# Mutating a nanobody against a short-chain dehydrogenase

The target is an NAD(P)-dependent dehydrogenase of the short-subunit alcohol dehydrogenase family, from Actinomycetes.

Target sequence: MTATYDYTGKSVLVTGGTKGIGAGIARAFQEAGAEVTVCARTPPASDEFRFVQADVRVPEDVERLVAGFDRLDVVVNNAGGSPYAPLEGTSPRLHARVIELNLTAPLLVAQYAYPLLAAARGAIVMIGSSSGTRPSPGTSAYGAAKAGLHHLARCLAAEWAPHVRVNTVIVGLAATESAAGHYGEHGDGRLGAAIPAGRLATPEDVARACLWLSVPGYVTGAEVRVDGGGEIPYWRHLAGDLAAESAPSRPESALQKGGAPAPPRTLTG

Starting nanobody, numbered sequentially: QVQLVESGGGLVQAGGSLRLSCAASGSISDALWTGWYRQAPGKQRELVAAIDSDDWIDYADSVKGRFTLSRDNAKNTVYLQMNSLKPEDTAVYYCNVQYTGNYWGQGTQVTVSS

Co-folded model of the target and the binder:
């Protein structure tokens, strides 16, 4: 059994919609009948979606992007990401860029899109992260930006009611190019054991929440976790409280390990 | 599963140059981030240079102006040209590629003698 949605006649913008979670979101809205536009700084190889080249950190680009719409019913603020960036071992310029992309850019998009969204009585969905709700070493600037994004969404929901709804999808560990890069080199099955649902999230899991939250209704200012129940604390495996064959992968990796002999333990589980 | 193989490390005199290479078994043109990290004994791993999917490049302050990151998508190879090397550049250098997974090479030793 599946839920179905009818977005026929609706216009949807997905930032960073050319790959990964964003492409999955864009595809789900398109399959629901929406007119979907995606944006990114670099044109995609395929023409699966209407594409507008834009740097969402640049106000002039965002203004031009939004000016290209006659109607805008949903904005999904998905563009984001960060490399592994230990705070003391990474340049201040990269830290600033991570904050701009993950916090300032969604703010600008929301600001410029507001008149069209209000006219349509539409919605914004912010793509957040579990890194904005709990510590994740090596992603502190990213985590701070995502925590700020979650709070920005709550603020805008209050300010813009009843005209525009604003909600957040908090994404946990996901099997995508972007999200998988932050969680280490172990395969989905081993990282999946750290998750109560037994697997990583997929772009389709995130997209289902976006479809639901974008339907007109009583939900605004909400944070919906799409994280399979979060994380089983690793110390429970070390204490012997859980079945050994279900334990998260290791070795050592301090948590533990890319292919490098002493990779950072970027396990954020 | 992507495999990364670093090469080009070695012993070099201060003021000298080395070029590190990282050959990937998969396409690096699809990577979200590609970069070089280094770790000296007793220190934390630091980001040396990284390039994103839009060709934006960042360098650590300690290497800016001396190191140049480049990539050859046809060869699935990323390079780090290291000029004006100093003893404090001595470390194991790791290639990293991020797309569906976060992949690290095994590391290559760079030793700069004074």
């Amino acid at each position: 059994m599946t839920a179905t949605y009818d977005y026929t006649g609706k216009s949807v913008l997905v930032t960073g919609g050319t790959k990964g979670i964003g492409a999955g979101i864009a595809r789900a809205f398109q399959e629901a009948g929406a007119e979907v536009t995606v944006c990114a700084r670099t044109p995609p190889a395929s023409d699966e979606f209407r594409f507008v080249q834009a740097d969402v950190r640049v106000p002039e680009d965002v203004e031009r992007l939004v000016a290209g719409f006659d109607r805008l019913d949903v904005v999904v603020n998905n563009a984001g990401g960060s490399p592994y960036a230990p705070l003391e071992g990474t340049s201040p310029r990269l830290h600033a860029r991570v904050i701009e992309l993950n916090l300032t850019a969604p703010l600008l998009v929301a600001q410029y899109a507001y008149p069209l969204l209000a006219a349509a009585r539409g919605a914004i969905v912010m793509i957040g992260s579990s890194s904005g709700t709990r510590p994740s070493p090596g992603t502190s600037a990213y985590g701070a930006a995502k925590a700020g994004l979650h709070h920005l969404a709550r603020c805008l929901a209050a300010e813009w009611a009843p005209h525009v709804r604003v909600n957040t999808v908090i994404v946990g560990l996901a099997a995508t190019e972007s999200a998988a890069g932050h969680y280490g080199e172990h395969g989905d099955g081993r990282l999946g054991a750290a998750i109560p649902a037994g697997r990583l999230a997929t772009p389709e899991d995130v997209a289902r929440a976006c479809l639901w939250l974008s339907v007109p209704g009583y939900v605004t200012g909400a944070e919906v976790r799409v994280d399979g129940g979060g994380e089983i604390p690793y110390w429970r495996h070390l204490a012997g409280d859980l079945a050994a064959e279900s334990a998260p992968s290791r070795p050592e990796s301090a948590l533990q390990k890319g292919g490098a002999p002493a990779p950072p333990r970027t396990l954020t589980g | 599963q992507v495999q990364l193989v670093e090469s080009g490390g070695g012993l070099v005199q201060a003021g000298g140059s080395l070029r590190l290479s990282c050959a990937a078994s998969g396409s690096i043109s699809d990577a979200l981030w590609t970069g070089w990290y280094r770790q000296a004994p007793g220190k934390q791993r630091e980001l040396v240079a990284a390039i994103d999917s839009d060709d934006w490049i960042d360098y650590a302050d300690s290497v800016k102006g001396r190191f140049t990151l480049s990539r050859d998508n046809a060869k699935n190879t990323v390079y780090l040209q290291m000029n004006s090397l100093k003893p404090e550049d001595t470390a194991v250098y790791y290639c990293n590629v991020q797309y569906t997974g976060n992949y690290w090479g095994q590391g290559t030793q760079v030793t700069v003698s004074s």

Nothing here is measured: the structures are predicted, and each mutation's effect is inferred from how the prediction rates the interface.

## Serine 53 to tyrosine, glutamine 98 to histidine

The starting nanobody is the first template. Its Ser53, in CDR2, grazes the target's Lys19 and Thr42, while Gln98, in CDR3, rests on target Pro83.

The mutant is predicted to bind far more weakly and is dropped. It cannot be placed reliably on the target, so there are no contacts to tell us which mutation is responsible.

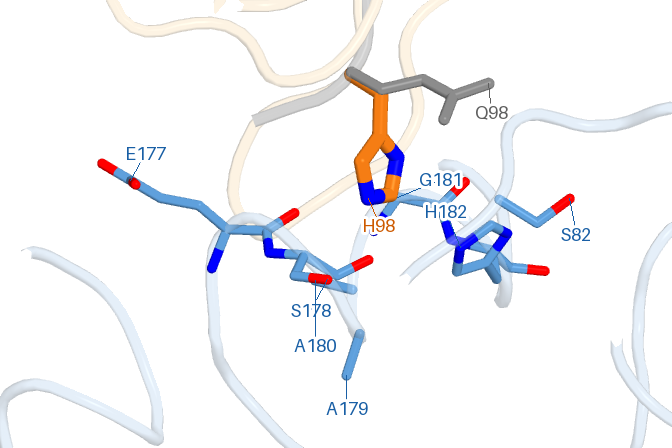
Glutamine 98 to histidine, overlaid on the template's pose near target Ser82 and His182, with the old side chain gray, the new one orange and target residues blue. These views use one predicted model apiece and draw its polar contacts as dashes; a bond that most other predictions lack is treated as absent in the text.

## Aspartate 54 to isoleucine, asparagine 102 to tyrosine

Asp54 in CDR2 lies against the target's Arg41 and hydrogen-bonds to its Thr42. Asn102 in CDR3 only brushes target Thr266.

Predicted binding is much weaker, and the template stays. In a shifted pose, Ile54 meets target Arg41 and Arg57 without the hydrogen bond. Tyr102 bonds to the target's Ser82 backbone and contacts Pro83, Tyr84 and Thr139. Losing an acid beside arginines is a plausible cost, though the tyrosine may contribute.

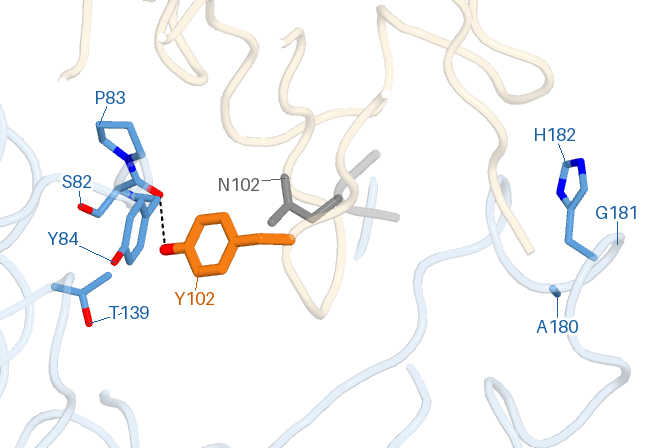
Asparagine 102 to tyrosine, with target Ser82, Pro83, Tyr84 and Thr139.

## Glutamine 98 to leucine, tyrosine 99 to histidine

Both mutations fall in CDR3, where Gln98 touches target Pro83 and Tyr99 just reaches target Ser178.

The mutant scores about level with the template, which is retained. The nanobody shifts, putting Leu98 on target Ser82 and His99 on target Lys19. Its Asp30 gains a salt bridge to that lysine while Asp58 leaves target Leu94, so gains and losses may cancel.

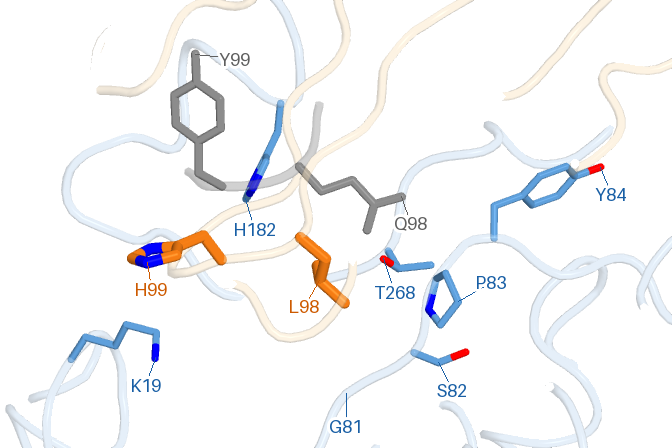
Glutamine 98 to leucine and tyrosine 99 to histidine, with target Lys19, Ser82 and Pro83.

## Aspartate 52 to glycine, aspartate 58 to arginine, tyrosine 59 to proline

In CDR2, Asp52 forms a salt bridge with target Arg97. Asp58 pairs with the target's Arg93, hydrogen-bonds to Ser91 and touches Leu94, and the nanobody's Tyr59 backbone also bonds to Arg93.

Together these mutations are predicted to diminish binding severely, and none is kept. No dependable pose emerges, but the chemistry suggests a cause: two acids vanish from an arginine patch, a positive charge arrives, and proline may distort the backbone.

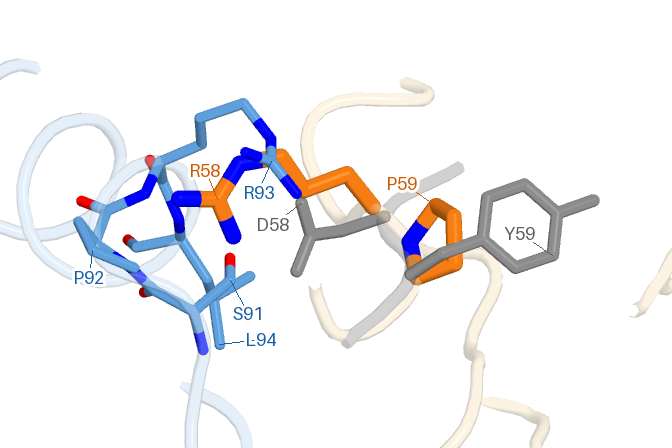
Aspartate 58 to arginine and tyrosine 59 to proline, overlaid on the template's pose beside target Ser91, Arg93 and Leu94.

## Serine 53 to aspartate, asparagine 102 to phenylalanine

Both old residues make only glancing contact, Ser53 with target Lys19 and Thr42, and Asn102 with target Thr266.

This mutant is predicted to bind more tightly and becomes the template. As the pose adjusts, Asp53 forms salt bridges with target Lys19 and Arg41, and Phe102 settles against target Pro83, Tyr84 and Thr139. An acid between two basic residues is an attractive explanation, although the pairing leaves the credit unresolved.

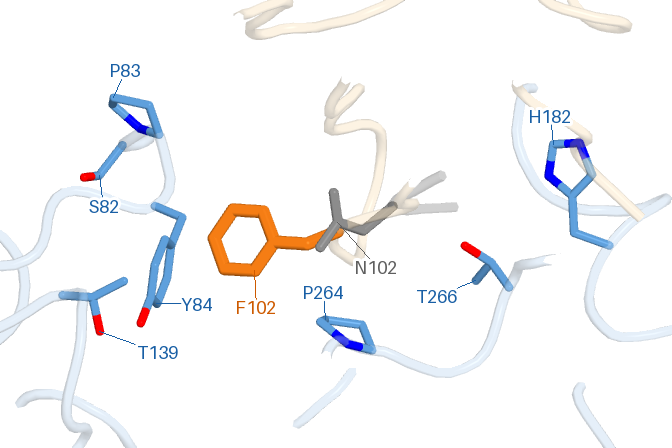
Asparagine 102 to phenylalanine, with target Pro83, Tyr84 and Thr139.

## Aspartate 54 to glutamate, glutamine 98 to tryptophan

In the new template, Asp54 has a salt bridge to target Arg41, and Gln98 hydrogen-bonds to the backbone of target Ser82.

The pair scores below the template and is discarded. Glu54 keeps its salt bridge, but the nanobody moves and Asp53 loses its own to Arg41. Trp98 merely skims Ser82. The longer acid may disturb its neighbour, or the missing hydrogen bond may matter.

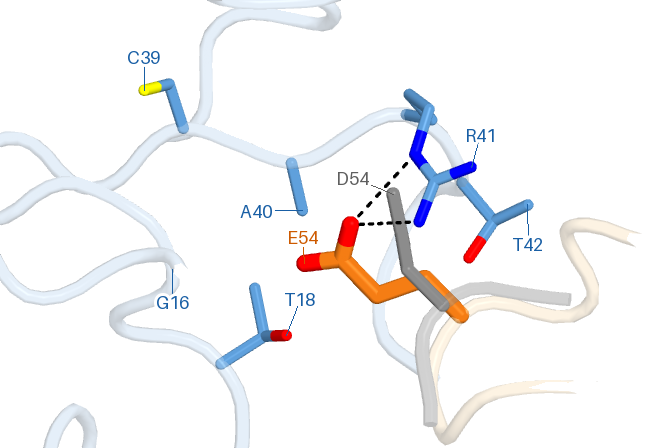
Aspartate 54 to glutamate, with the template overlaid on the mutant's pose, near target Ala40, Arg41 and Thr42.

## Leucine 32 to aspartate, tyrosine 99 to phenylalanine, glycine 101 to isoleucine

Leu32 in CDR1 is marginally in contact with target Lys19. In CDR3, Tyr99 leans on target His182 and Gly101 grazes target Tyr183.

Predicted binding is stronger, and all three mutations enter the template. With the pose shifted, Asp32 forms a salt bridge to Lys19, Phe99 lies against target Ser178, Ala179 and Tyr183, and Ile101 reaches target Leu191. Charge pairing and added hydrophobic contact could both help.

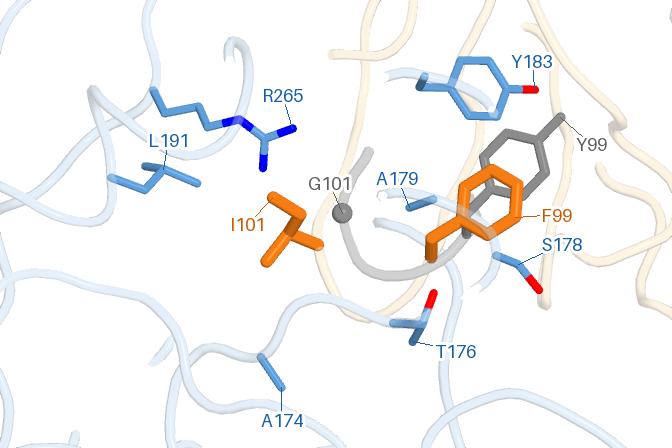
Tyrosine 99 to phenylalanine and glycine 101 to isoleucine, with target Ser178, Ala179, Tyr183 and Leu191.

## Serine 29 to glycine, aspartate 30 to serine

These CDR1 residues sit by target Lys19, which Ser29 brushes and Asp30 hydrogen-bonds through its backbone.

Predicted binding is essentially unchanged, so the template stands. Gly29 has no persistent contact, and Ser30 preserves the hydrogen bond, presumably because a backbone interaction does not need the acidic side chain.

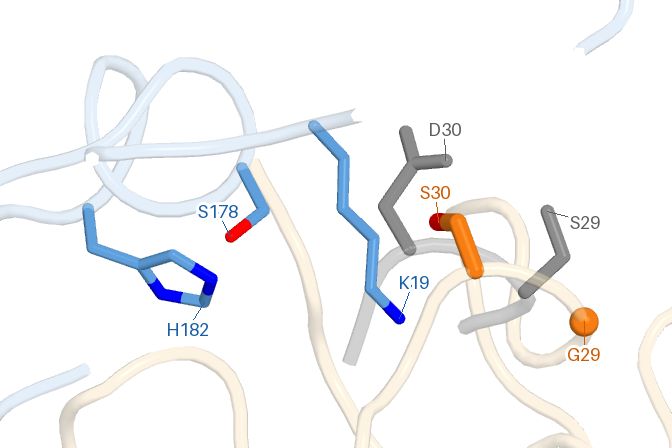
Serine 29 to glycine and aspartate 30 to serine, with target Lys19, Ser178 and His182.

## Isoleucine 57 to tyrosine, tyrosine 103 to phenylalanine

Ile57 in CDR2 makes no consistent contact, and Tyr103 in CDR3 only just meets target Ala179.

The mutant scores on a par with the template and is not adopted. Tyr57 also stays clear of the target, while Phe103 finds target His182. A shift brings the framework against target Glu88 and Gly89, apparently to little net effect.

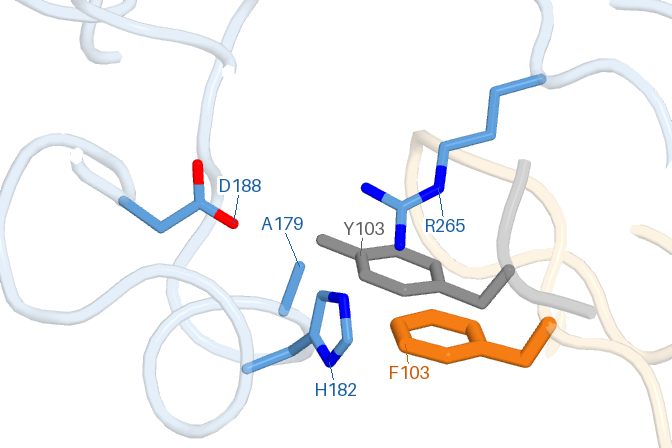
Tyrosine 103 to phenylalanine, with target Ala179 and His182.

## Isoleucine 28 to histidine, aspartate 54 to tryptophan

Ile28 in CDR1 lightly touches target Tyr183. Asp54 holds the target's Arg41 by a salt bridge and Thr42 by a hydrogen bond.

The mutant is predicted to bind more weakly and is set aside. His28 contacts target Ser178, and Trp54 spreads over the target's Ala40, Arg41 and Gln53 to Asp55. The altered pose also puts nanobody Arg71 near Arg41. Broader packing probably fails to repay the lost polar bonds and this repulsion.

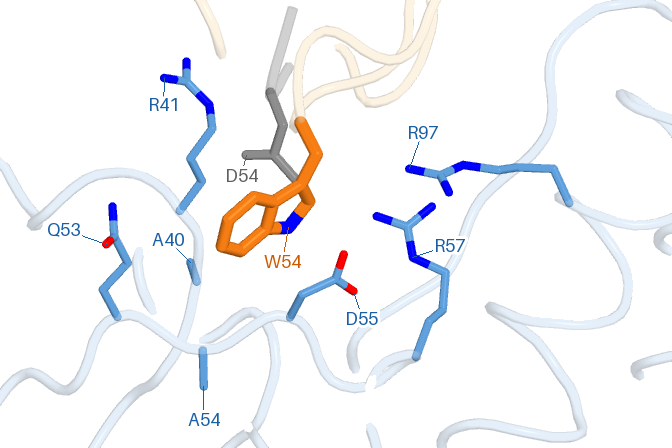
Aspartate 54 to tryptophan, with target Ala40, Arg41, Gln53 and Asp55.

## Aspartate 54 to tryptophan, phenylalanine 102 to glycine

The same replacement of Asp54, the partner of target Arg41 and Thr42, now accompanies removal of the Phe102 ring from target Pro83, Tyr84 and Thr139.

Predicted binding is weaker, leaving the template in place. Trp54 again trades polar bonds for packing, and Gly102 makes no lasting contact. Because this mutant and the previous one share the tryptophan, suspicion falls on position 54, though neither isolates it.

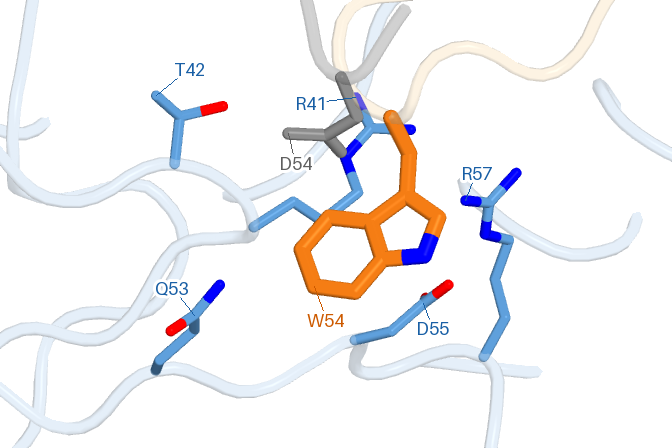
Aspartate 54 to tryptophan, with target Arg41, Thr42, Gln53 and Asp55.

## Aspartate 58 to glutamine, glutamine 98 to leucine

Asp58 engages target Ser91, Arg93 and Leu94, whereas Gln98 in this template only skims target Ser82.

The mutant scores far below the template and is rejected. Gln58 still touches Leu94 and bonds to target Arg97, but the Arg93 salt bridge and Ser91 hydrogen bond are gone. As the nanobody moves, Asp32 loses its bridge to target Lys19 and Trp33 leaves Leu94. Leu98 remains peripheral and was tolerated in an earlier pair, so the missing charge at 58 is the likelier cause.

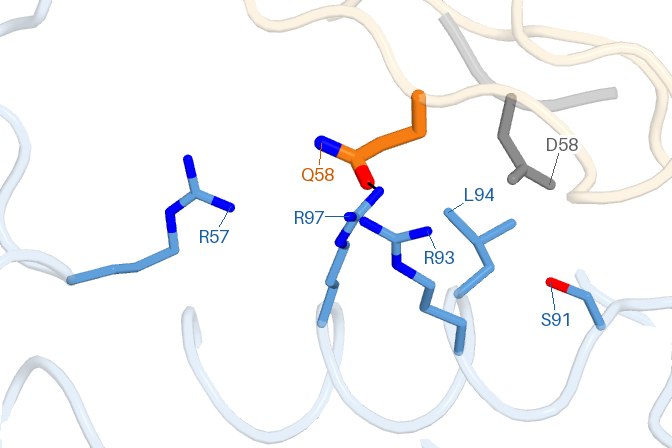
Aspartate 58 to glutamine, with target Ser91, Arg93, Leu94 and Arg97.

## Phenylalanine 99 to leucine, tyrosine 103 to methionine

Two CDR3 rings are replaced: Phe99, which rests on target Ser178, Ala179 and Tyr183, and Tyr103, which grazes Ala179.

Predicted binding hardly moves, and the template is kept. Leu99 and Met103 both contact target His182, while Ile101 picks up Tyr183. This surface seems to accept several arrangements of nonpolar side chains.

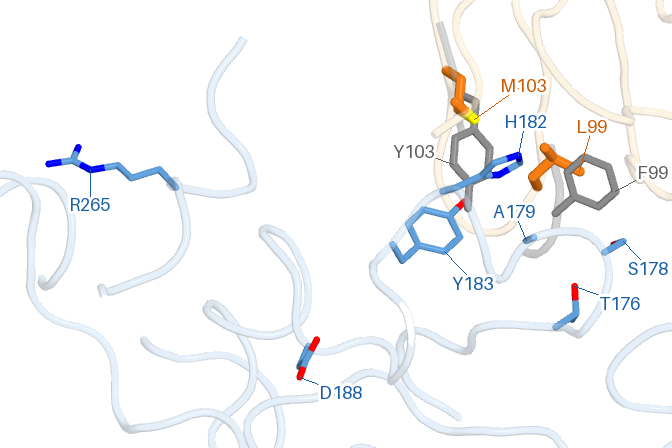
Phenylalanine 99 to leucine and tyrosine 103 to methionine, with target Ser178, Ala179, His182 and Tyr183.

## Threonine 100 to asparagine, phenylalanine 102 to asparagine

Thr100 in CDR3 contacts target Ala174 and Thr176, hydrogen-bonding to the Ala174 backbone. Phe102, which here reverts to the starting residue, covers target Pro83, Tyr84 and Thr139.

The pair is predicted to boost binding and is carried forward. Yet both asparagines make only faint contacts, Asn100 with target Ile21 and Ala174 to Thr176, and Asn102 with Tyr84. Ile101 does gain target Leu200, but the contacts do not really explain the result. It does suggest that the earlier gain owed more to Asp53 than to Phe102.

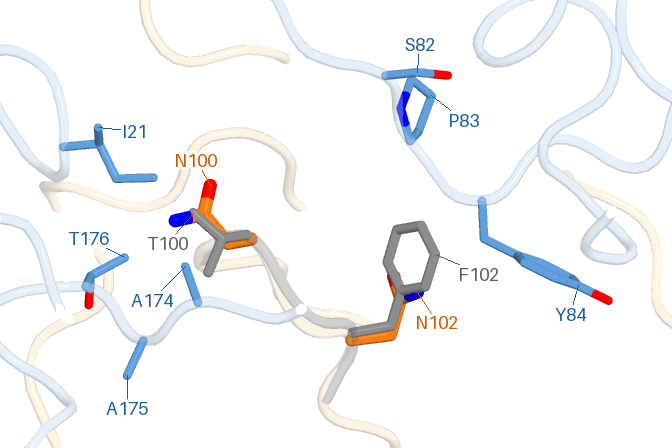
Threonine 100 to asparagine and phenylalanine 102 to asparagine, with target Pro83, Tyr84, Ala174 and Thr176.

## Tryptophan 33 to methionine, asparagine 102 to tyrosine, tyrosine 103 to methionine

Trp33 in CDR1 spans target Ser82, Pro83 and Leu94. Asn102 brushes target Tyr84, and Tyr103 now lies on target Tyr183.

Predicted binding is far weaker, and the template holds. Met33 reaches only Pro83, Tyr102 sits on Pro83 and Tyr84, and Met103 moves to target His182. The shifted nanobody also loses the Asp54 bond to target Thr42 and the Ile101 contact with target Leu200. Since Met103 was tolerated before, loss of the broad indole is a likely cause, although Tyr102 has now appeared in two very poor mutants.

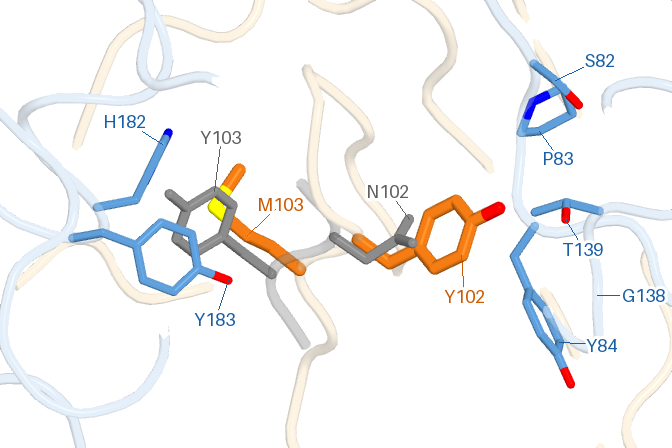
Asparagine 102 to tyrosine and tyrosine 103 to methionine, with target Pro83, Tyr84, His182 and Tyr183.

## What this target wants from a binder

The best design is the template with asparagines at 100 and 102: QVQLVESGGGLVQAGGSLRLSCAASGSISDADWTGWYRQAPGKQRELVAAIDDDDWIDYADSVKGRFTLSRDNAKNTVYLQMNSLKPEDTAVYYCNVQFNINYWGQGTQVTVSS

It has a confidently modelled interface and is predicted to bind far more tightly than the starting nanobody. It carries leucine 32 to aspartate, serine 53 to aspartate, tyrosine 99 to phenylalanine, threonine 100 to asparagine and glycine 101 to isoleucine.

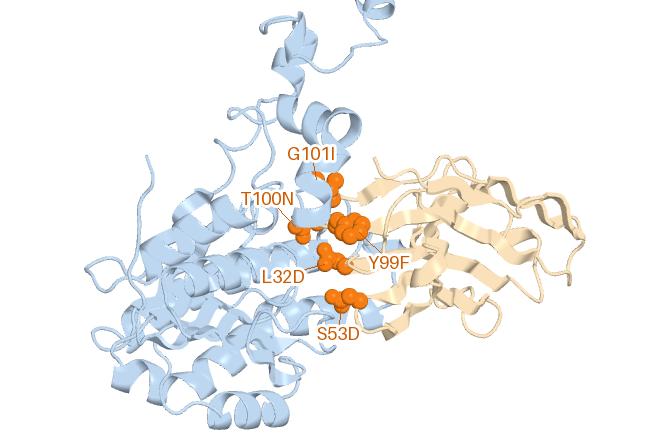
The final complex, with the target pale blue, the nanobody pale orange and side chains that differ from the start as orange spheres.

No mutation was tried alone, so individual roles remain inferences. Above all, the predictions favor short acidic side chains facing the target's basic residues: Asp32 and Asp53 at Lys19, Asp52 to Asp54 around Arg41, Asp52 at Arg97, and Asp58 and Asp61 at Arg93.

They also favor keeping the nanobody's Trp33 across target Ser82, Pro83 and Leu94. The unmutated Trp56 adds packing on target Leu94 and Arg97, as do Tyr37 and Trp104 on target Tyr84. In CDR3, the preferred combination has hydrophobic Ile101 against target Leu191 and Leu200, flanked by small polar residues. Nanobody positions 29, 30, 57, 99 and 103 appear more forgiving.

The predictions argue against removing the charge at nanobody position 58, lengthening or neutralizing Asp54, and placing a ring at 98. An aromatic at 102 looks unnecessary, and extra packing is a poor reason to give up a well-placed salt bridge.